Side-chain changes in a nanobody modelled against a DUF86 protein

The starting design was a nanobody (VHH) of 116 residues that had no well-defined position on its target, a DUF86 domain-containing protein from unclassified Halobacteriales. All structures and outcomes described here were computed, and none was measured in the laboratory.

Target sequence: MTDRTVAAEKLRLVDQYTDELREMRDVPRDEYLADVMRQRAVERSFMNAIQACIDIAEHVRATEGLAPDGTSKEAVEALGDAGIVSAETESRLIEAVGFRNVLAHRYGSIDHDVVYDLLHEDVAWLERFKREVARWLAE

Starting nanobody: EVQLQASGGGLVQAGGSLRLSCAASRSILDFMLTGWYRQAPGKQRELVASIFNDGIIEYPDSVKGRFAISRDNAENTVYLQMNSLKPEDTAVYYCNTFSLDDGSFWGQGTQVTVSS

Modelled complex:
């Protein structure tokens, strides 16, 4: 049985970190590439947002009895199989698990051009995840 | 706490139209999600329209093109315009709000009956 309070609290974190990403992306590429403090803040917010999404998937998998053992990828797939998130959102979150792993393990070697591109193109899936989970919680 | 008052239901011939209203006791912009659901006797409640605080609107295929959700933020009211009504649209219609802080609130239903 899903604890609504736990899932809602984690979704609040997704919302918060997505807002932070939106606020930080309004800079030219050359300014971003020269601003180490902004780079670190963006990377932290991405990692935290993605981790909150993973935590929701793992929590729901466990409490709904979908697949209590397994990887983060398997937890995300379970949400998609249960119809809690769309196939598009499932696919993007699986890719984001990989990106989060890169961020967690490769400090100082991150390709900042790639992160800048993701900051400007990739926030939309976080909003979609938020909406899909919110609808499931409302029902 | 939130109070929702749904109204506008009634009896209508197939092909006809109805407009449902849902008046909220506070600003509908405070909610992450506002929507309309329906439940026919012996069936599960199903979504028929939703509008998010960012303005994104979603409909299931069964009503897409026939139903339109809208809101009047000044009146704290959400509407459901139902056109080209079919007997299978017969149900009790409920409005709903959701926010992370307050959870989910449901209005009392309004009956829509579509005769052939």
């Amino acid at each position: 049985m899903t604890d609504r309070t736990v899932a809602a609290e984690k979704l609040r974190l997704v919302d918060q970190y997505t807002d932070e990403l939106r606020e930080m992306r309004d800079v030219p590429r050359d300014e971003y590439l020269a601003d180490v403090m902004r780079q670190r803040a963006v990377e932290r917010s991405f990692m935290n947002a993605i981790q909150a999404c993973i935590d929701i998937a793992e929590h729901v998998r466990a409490t709904e009895g979908l697949a209590p053992d397994g990887t983060s990828k398997e937890a995300v797939e379970a949400l998609g199989d249960a119809g809690i998130v769309s196939a598009e959102t499932e696919s993007r979150l699986i890719e984001a698990v990989g990106f989060r792993n890169v961020l967690a393990h490769r400090y100082g070697s991150i390709d900042h051009d790639v992160v800048y591109d993701l900051l400007h193109e990739d926030v939309a899936w976080l909003e979609r995840f938020k909406r899909e989970v919110a609808r499931w919680l409302a029902e | 706490e939130v109070q929702l008052q749904a109204s506008g239901g009634g009896l209508v011939q197939a092909g006809g139209s109805l407009r449902l209203s849902c008046a909220a006791s506070r600003s509908i912009l405070d909610f992450m999600l506002t929507g309309w659901y329906r439940q026919a006797p012996g069936k599960q409640r199903e979504l028929v329209a939703s509008i998010f605080n960012d303005g994104i609107i979603e409909y299931p295929d069964s009503v897409k093109g026939r139903f339109a959700i809208s809101r009047d933020n000044a009146e704290n009211t959400v509407y459901l315009q139902m056109n080209s009504l079919k007997p299978e649209d017969t149900a009790v219609y409920y409005c709903n709000t959701f926010s992370l802080d307050d959870g989910s609130f449901w209005g009392q239903g309004t009956q829509v009956t579509v005769s052939s």

Residues are numbered sequentially along each chain, without an antibody numbering scheme. Each mutant was compared with the parent, the best design up to that point.

The change L33A, in CDR1, was predicted to impair binding. Neither the leucine nor the alanine version could be placed reliably on the target, so no contact explained the difference. The starting design remained the parent.

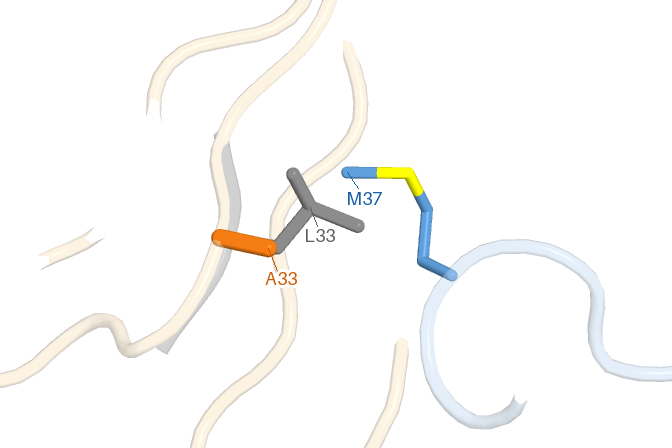
L33A near target Met37, with the old binder laid onto the new pose; old side chains are gray, new ones orange and target residues blue. Dashes in these pictures mark polar contacts in a single prediction; only those that persist from model to model count as bonds in the text.

With N53D+L100F, predicted affinity rose sharply. The nanobody now adopted a defined pose, with Phe100 of CDR3 resting against target Leu11, Arg12 and Asp15, while Asp53 of CDR2 found no consistent partner. A broad aromatic ring can cover both a leucine and the aliphatic part of an arginine, which may have anchored the loop, although the two changes were not separated. This mutant became the parent.

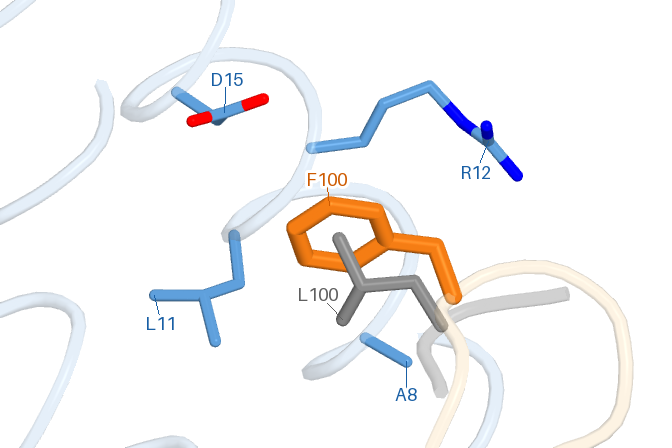
L100F with target Ala8, Leu11, Arg12 and Asp15.

L33A+I56V outperformed that parent in silico. Binder Leu33 had touched target Arg135, whereas Ala33 lay against Ala134, a contact that binder Met32 gave up. In CDR2, Val56 met target Arg131 just as Ile56 had. Smaller side chains may have let the loops sit closer to the target helix, but L33A alone had been unfavorable in the starting design, so any benefit from it depended on context. Both changes were carried forward.

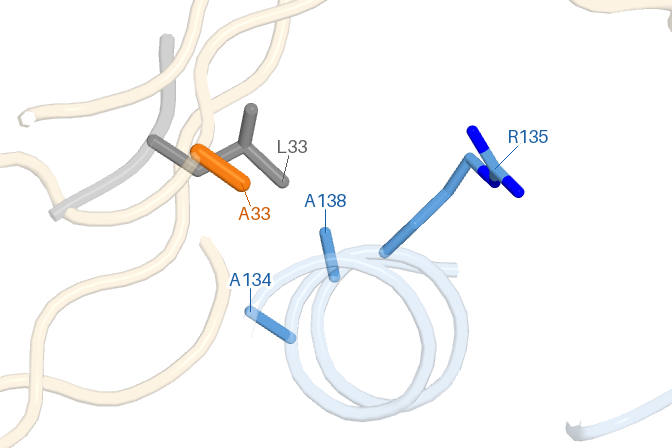
L33A with target Ala134, Arg135 and Ala138.

D54Q+N96S was a much poorer predicted binder, with no dependable pose. In the parent, Asp54 of CDR2 formed a salt bridge with target Arg131, despite the like charge of nearby Glu127, and Asn96 of CDR3 hydrogen-bonded to the backbone of target Ala138. Glutamine lacks the charge and serine has a shorter reach, so either could have been responsible.

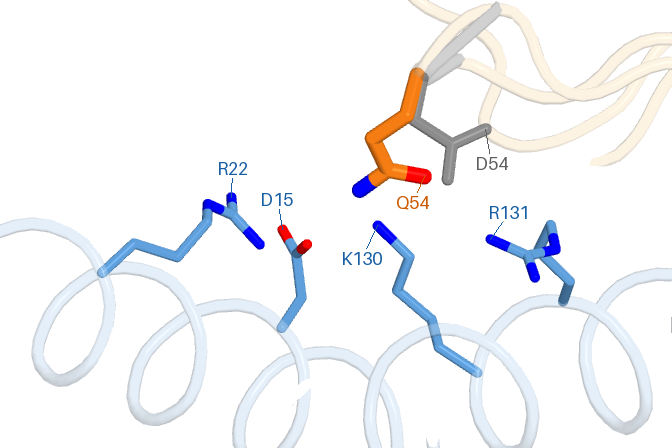
D54Q laid onto the parent's pose, with target Asp15, Arg22, Lys130 and Arg131.

D53S on its own was predicted to destabilize the complex severely. In this parent, binder Asp53 formed a salt bridge with target Lys130, while also lying close to the like charge of Asp15. With serine the pose became uncertain, suggesting that the attraction to the lysine was worth more than relief from that repulsion.

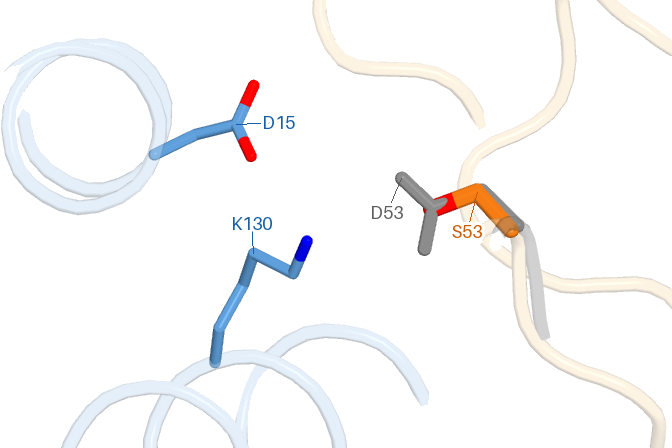
D53S laid onto the parent's pose, with target Asp15 and Lys130.

Predicted affinity fell steeply with N96L+D101Q, and the binding position was no longer clear. Leucine could not replace the side-chain hydrogen bond from binder Asn96 to the backbone of target Ala138, nor could neutral glutamine reproduce the salt bridge from Asp101 to target Arg12. The cost could not be divided between these two CDR3 changes.

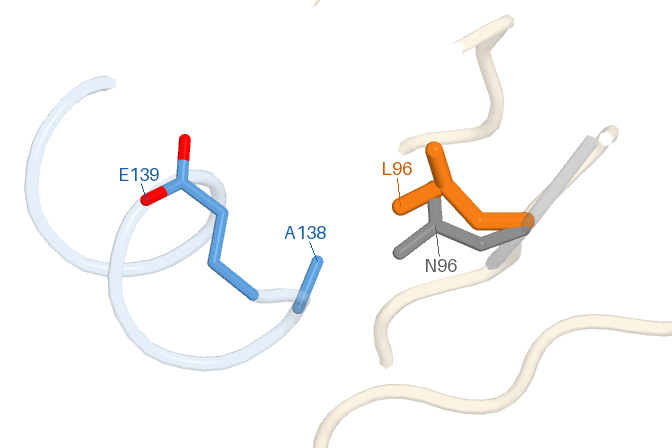
N96L laid onto the parent's pose, with target Ala138 and Glu139.

F98W+F100E underperformed by a wide margin in silico. Binder Phe98 had occupied a nonpolar patch formed by target Ala8, Ala134, Leu137 and Ala138, and Phe100 had covered Leu11, Arg12 and Asp15. The mutant docked differently: Trp98 lay against target Met24, Met37, Arg38 and Ala41 and hydrogen-bonded to Asp35, while Glu100 made a backbone hydrogen bond with Arg38 and approached the like charge of Glu23. A larger ring and a new charge together were probably a poor fit for the original site.

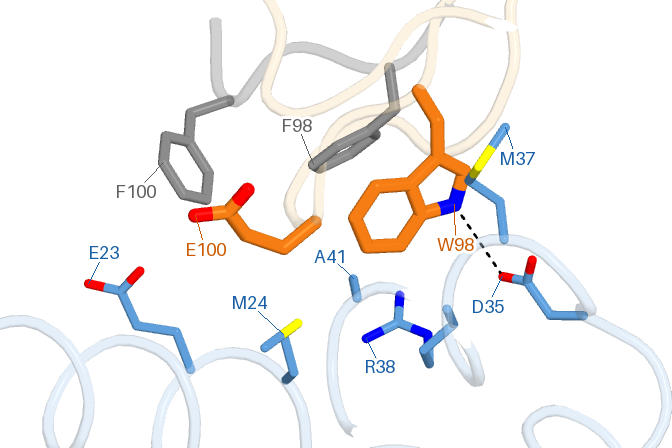
F98W+F100E with target Glu23, Met24, Asp35, Met37, Arg38 and Ala41, the old binder laid onto the new pose.

T34P, in CDR1, was predicted to improve binding. Neither threonine nor proline made lasting contact with the target, so the interface offered no direct explanation. Proline restricts the backbone and might have steadied the neighboring Met32 and Ala33. The mutant became the new parent.

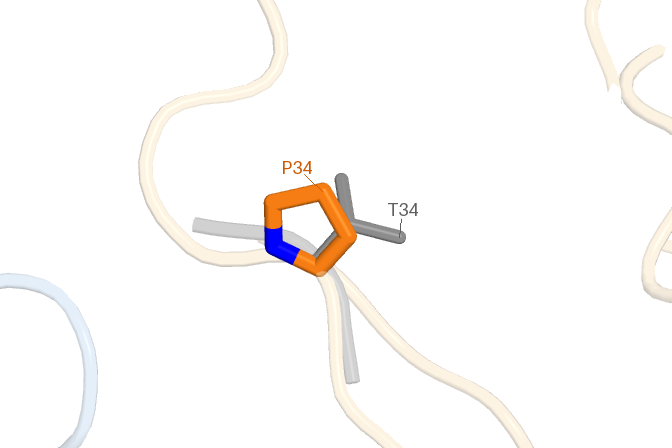
T34P, with no target residue close enough to be drawn.

A33G+D101M gave a far poorer predicted binder whose placement was unresolved. Glycine removed the methyl group that binder Ala33 had set against target Ala134, and methionine removed the charge that paired Asp101 with target Arg12. Added flexibility in CDR1, the missing salt bridge or both may have been the cause.

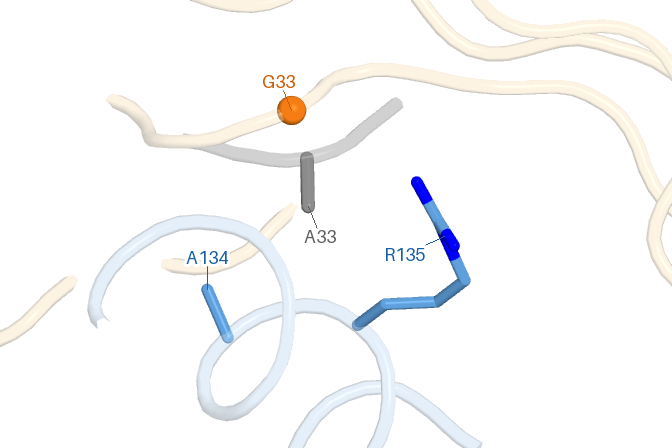
A33G with target Ala134 and Arg135.

F52N+V56F was predicted to impair binding greatly. In the parent's CDR2, Phe52 lay against target Arg131 and Arg135, and Val56 against Arg131; the mutant had no reliable pose. Aromatic rings sit well against arginine, but a ring at position 56 evidently did not make up for one lost at 52, and may itself have been too bulky.

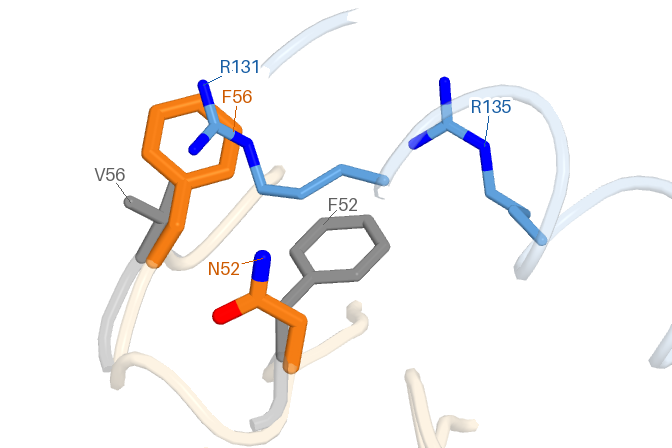
F52N+V56F laid onto the parent's pose, with target Arg131 and Arg135.

For D53S+S104G, predicted affinity dropped a long way, and the model did not settle on a binding position. Besides removing the charge facing target Lys130, the pair took away the side chain of Ser104 in CDR3, a residue that had touched target Ala138 and hydrogen-bonded to its backbone. Since D53S alone had been very costly in an earlier parent, little could be inferred about S104G.

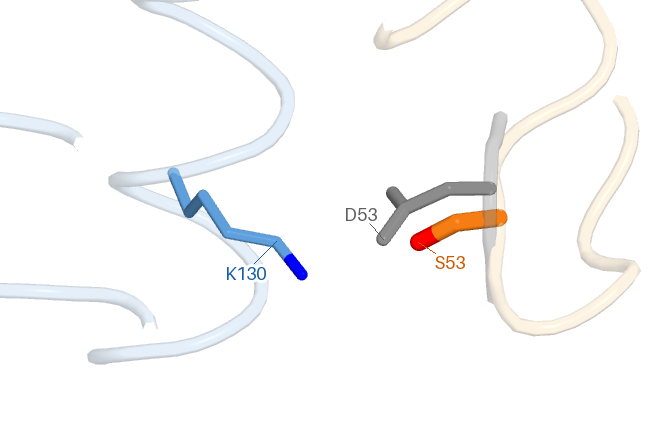
D53S laid onto the parent's pose, with target Lys130.

A33L+F100L, which restored two starting residues, was predicted to destabilize the complex strongly. The contacts of binder Ala33 with target Ala134 and of Phe100 with Leu11, Arg12 and Asp15 gave way to an ill-defined pose. Leu33 had earlier been compatible with a defined pose, which pointed to the missing ring as the likelier cause without proving it.

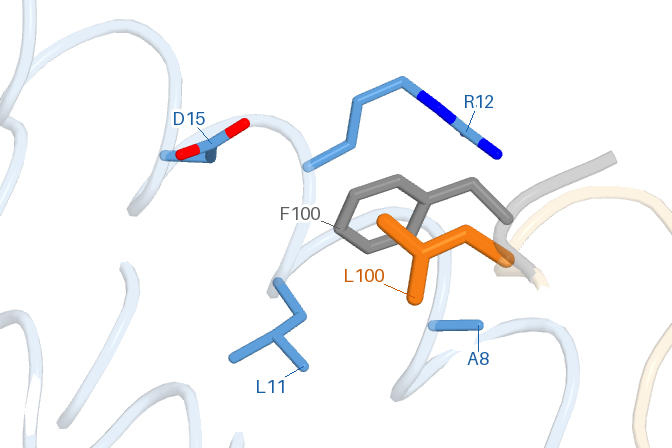
F100L with target Ala8, Leu11, Arg12 and Asp15.

D53L+T97V fell far short of the parent in silico and could not be positioned with confidence. Leucine could not keep the salt bridge from binder Asp53 to target Lys130. Thr97 of CDR3 had only grazed target Ala138, and valine is similar in shape but lacks its hydroxyl.

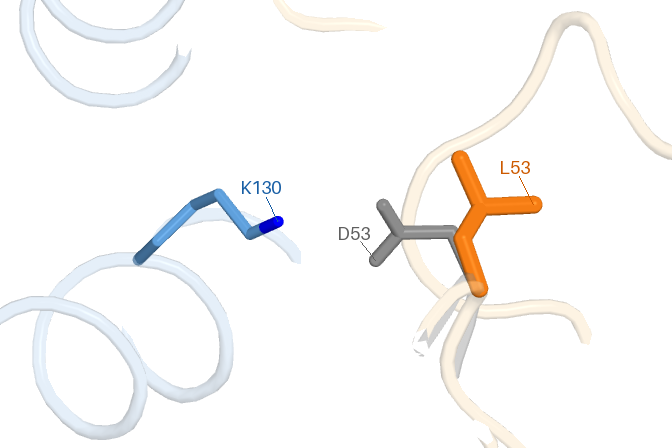
D53L laid onto the parent's pose, with target Lys130.

D53L alone was also a poorer predicted binder, though less drastically so. Leu53 held no regular contact in place of the salt bridge, and binder Met32 lost its hold on target Lys130 as well. A new backbone hydrogen bond between binder Phe100 and target Arg12 apparently did not compensate. The comparison implied that T97V had added to the previous mutant's loss, for reasons its marginal contact did not explain.

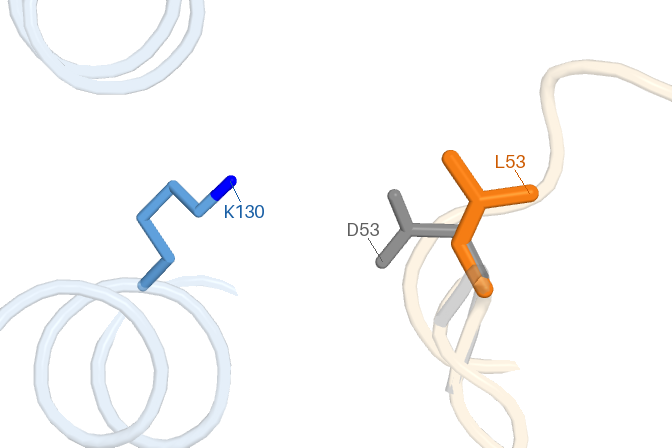
D53L with target Lys130.

F52Y+F98K was predicted to weaken binding drastically, leaving the pose in doubt. Tyrosine added a hydroxyl to the ring facing target Arg131 and Arg135, while lysine brought a charge to the nonpolar patch of Ala8, Ala134, Leu137 and Ala138. Burying that charge seemed the more probable difficulty, although neither change was tested alone.

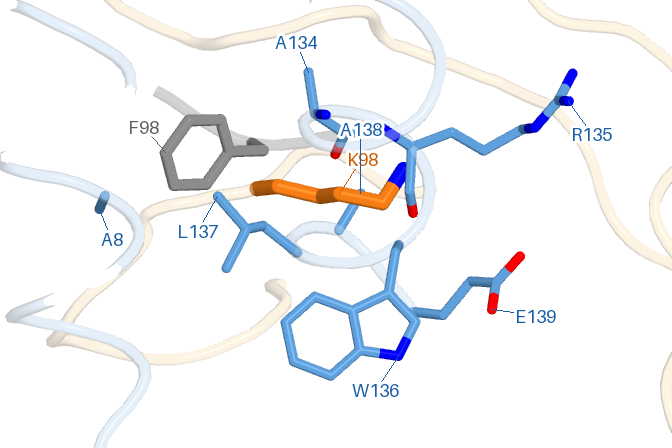
F98K laid onto the parent's pose, with target Ala8 and the stretch from Ala134 to Glu139.

With F52L+D54E, predicted affinity fell substantially. Binder Leu52 still touched target Arg131 and Arg135, and Ala33 gained contact with Arg135, but Glu54 did not maintain the salt bridge of Asp54 to Arg131. Binder Asp53 also moved away from target Lys130 and Asp15. CDR2 thus lost both of these salt bridges with its charge unchanged, suggesting that side-chain shape and length mattered too.

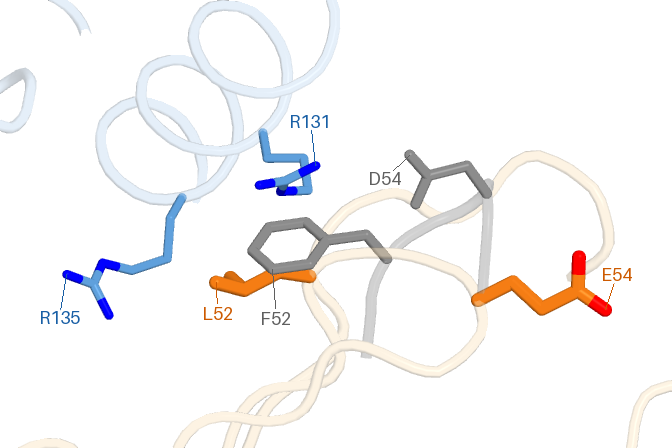
F52L+D54E with target Arg131 and Arg135.

The best design overall was therefore the parent obtained with T34P, which carried L33A+T34P+N53D+I56V+L100F. It had a confidently modelled interface and far outperformed the starting design in silico.

Final nanobody: EVQLQASGGGLVQAGGSLRLSCAASRSILDFMAPGWYRQAPGKQRELVASIFDDGVIEYPDSVKGRFAISRDNAENTVYLQMNSLKPEDTAVYYCNTFSFDDGSFWGQGTQVTVSS

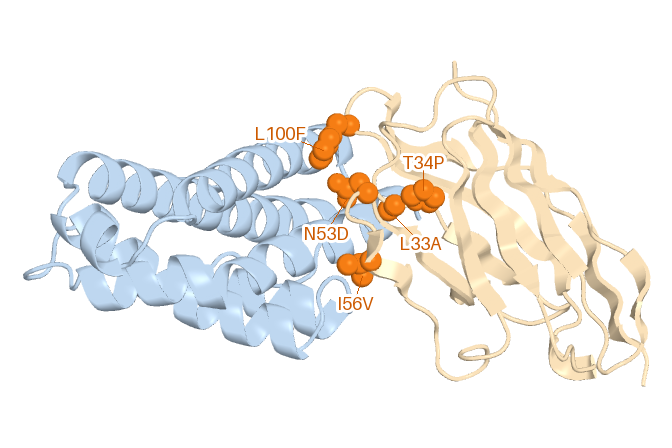
The whole final complex, with the target pale blue, the binder pale orange and side chains that differ from the start as orange spheres.

The predictions favored a binder that covered a largely helical site, spanning target Ala8 to Asp15 and Lys130 to Glu139, with aromatic rings flanked by acidic groups. Binder Phe98 filled the nonpolar patch, Phe100 lay over target Leu11 and Arg12, and Phe52 met Arg131 and Arg135. Binder Asp53, Asp54, Glu58 and Asp101 paired with target Lys130, Arg131, Arg135 and Arg12, respectively. At the target's C-terminus, binder Asn96, Ser104 and Trp106 hydrogen-bonded to the backbone of Ala138, and framework Tyr37 to Glu139.

The preferred combination thus had phenylalanines at binder positions 52, 98 and 100, short acidic side chains at 53, 54 and 101, a hydrogen-bond donor at 96, compact nonpolar residues at 33 and 56, and proline at 34. Only Asp53 and Pro34 were supported by single changes; the rest was inferred from paired changes and contacts. The predictions argued against neutralizing the aspartates, lengthening Asp54, replacing the phenylalanines or placing charge where the CDR3 rings met the target.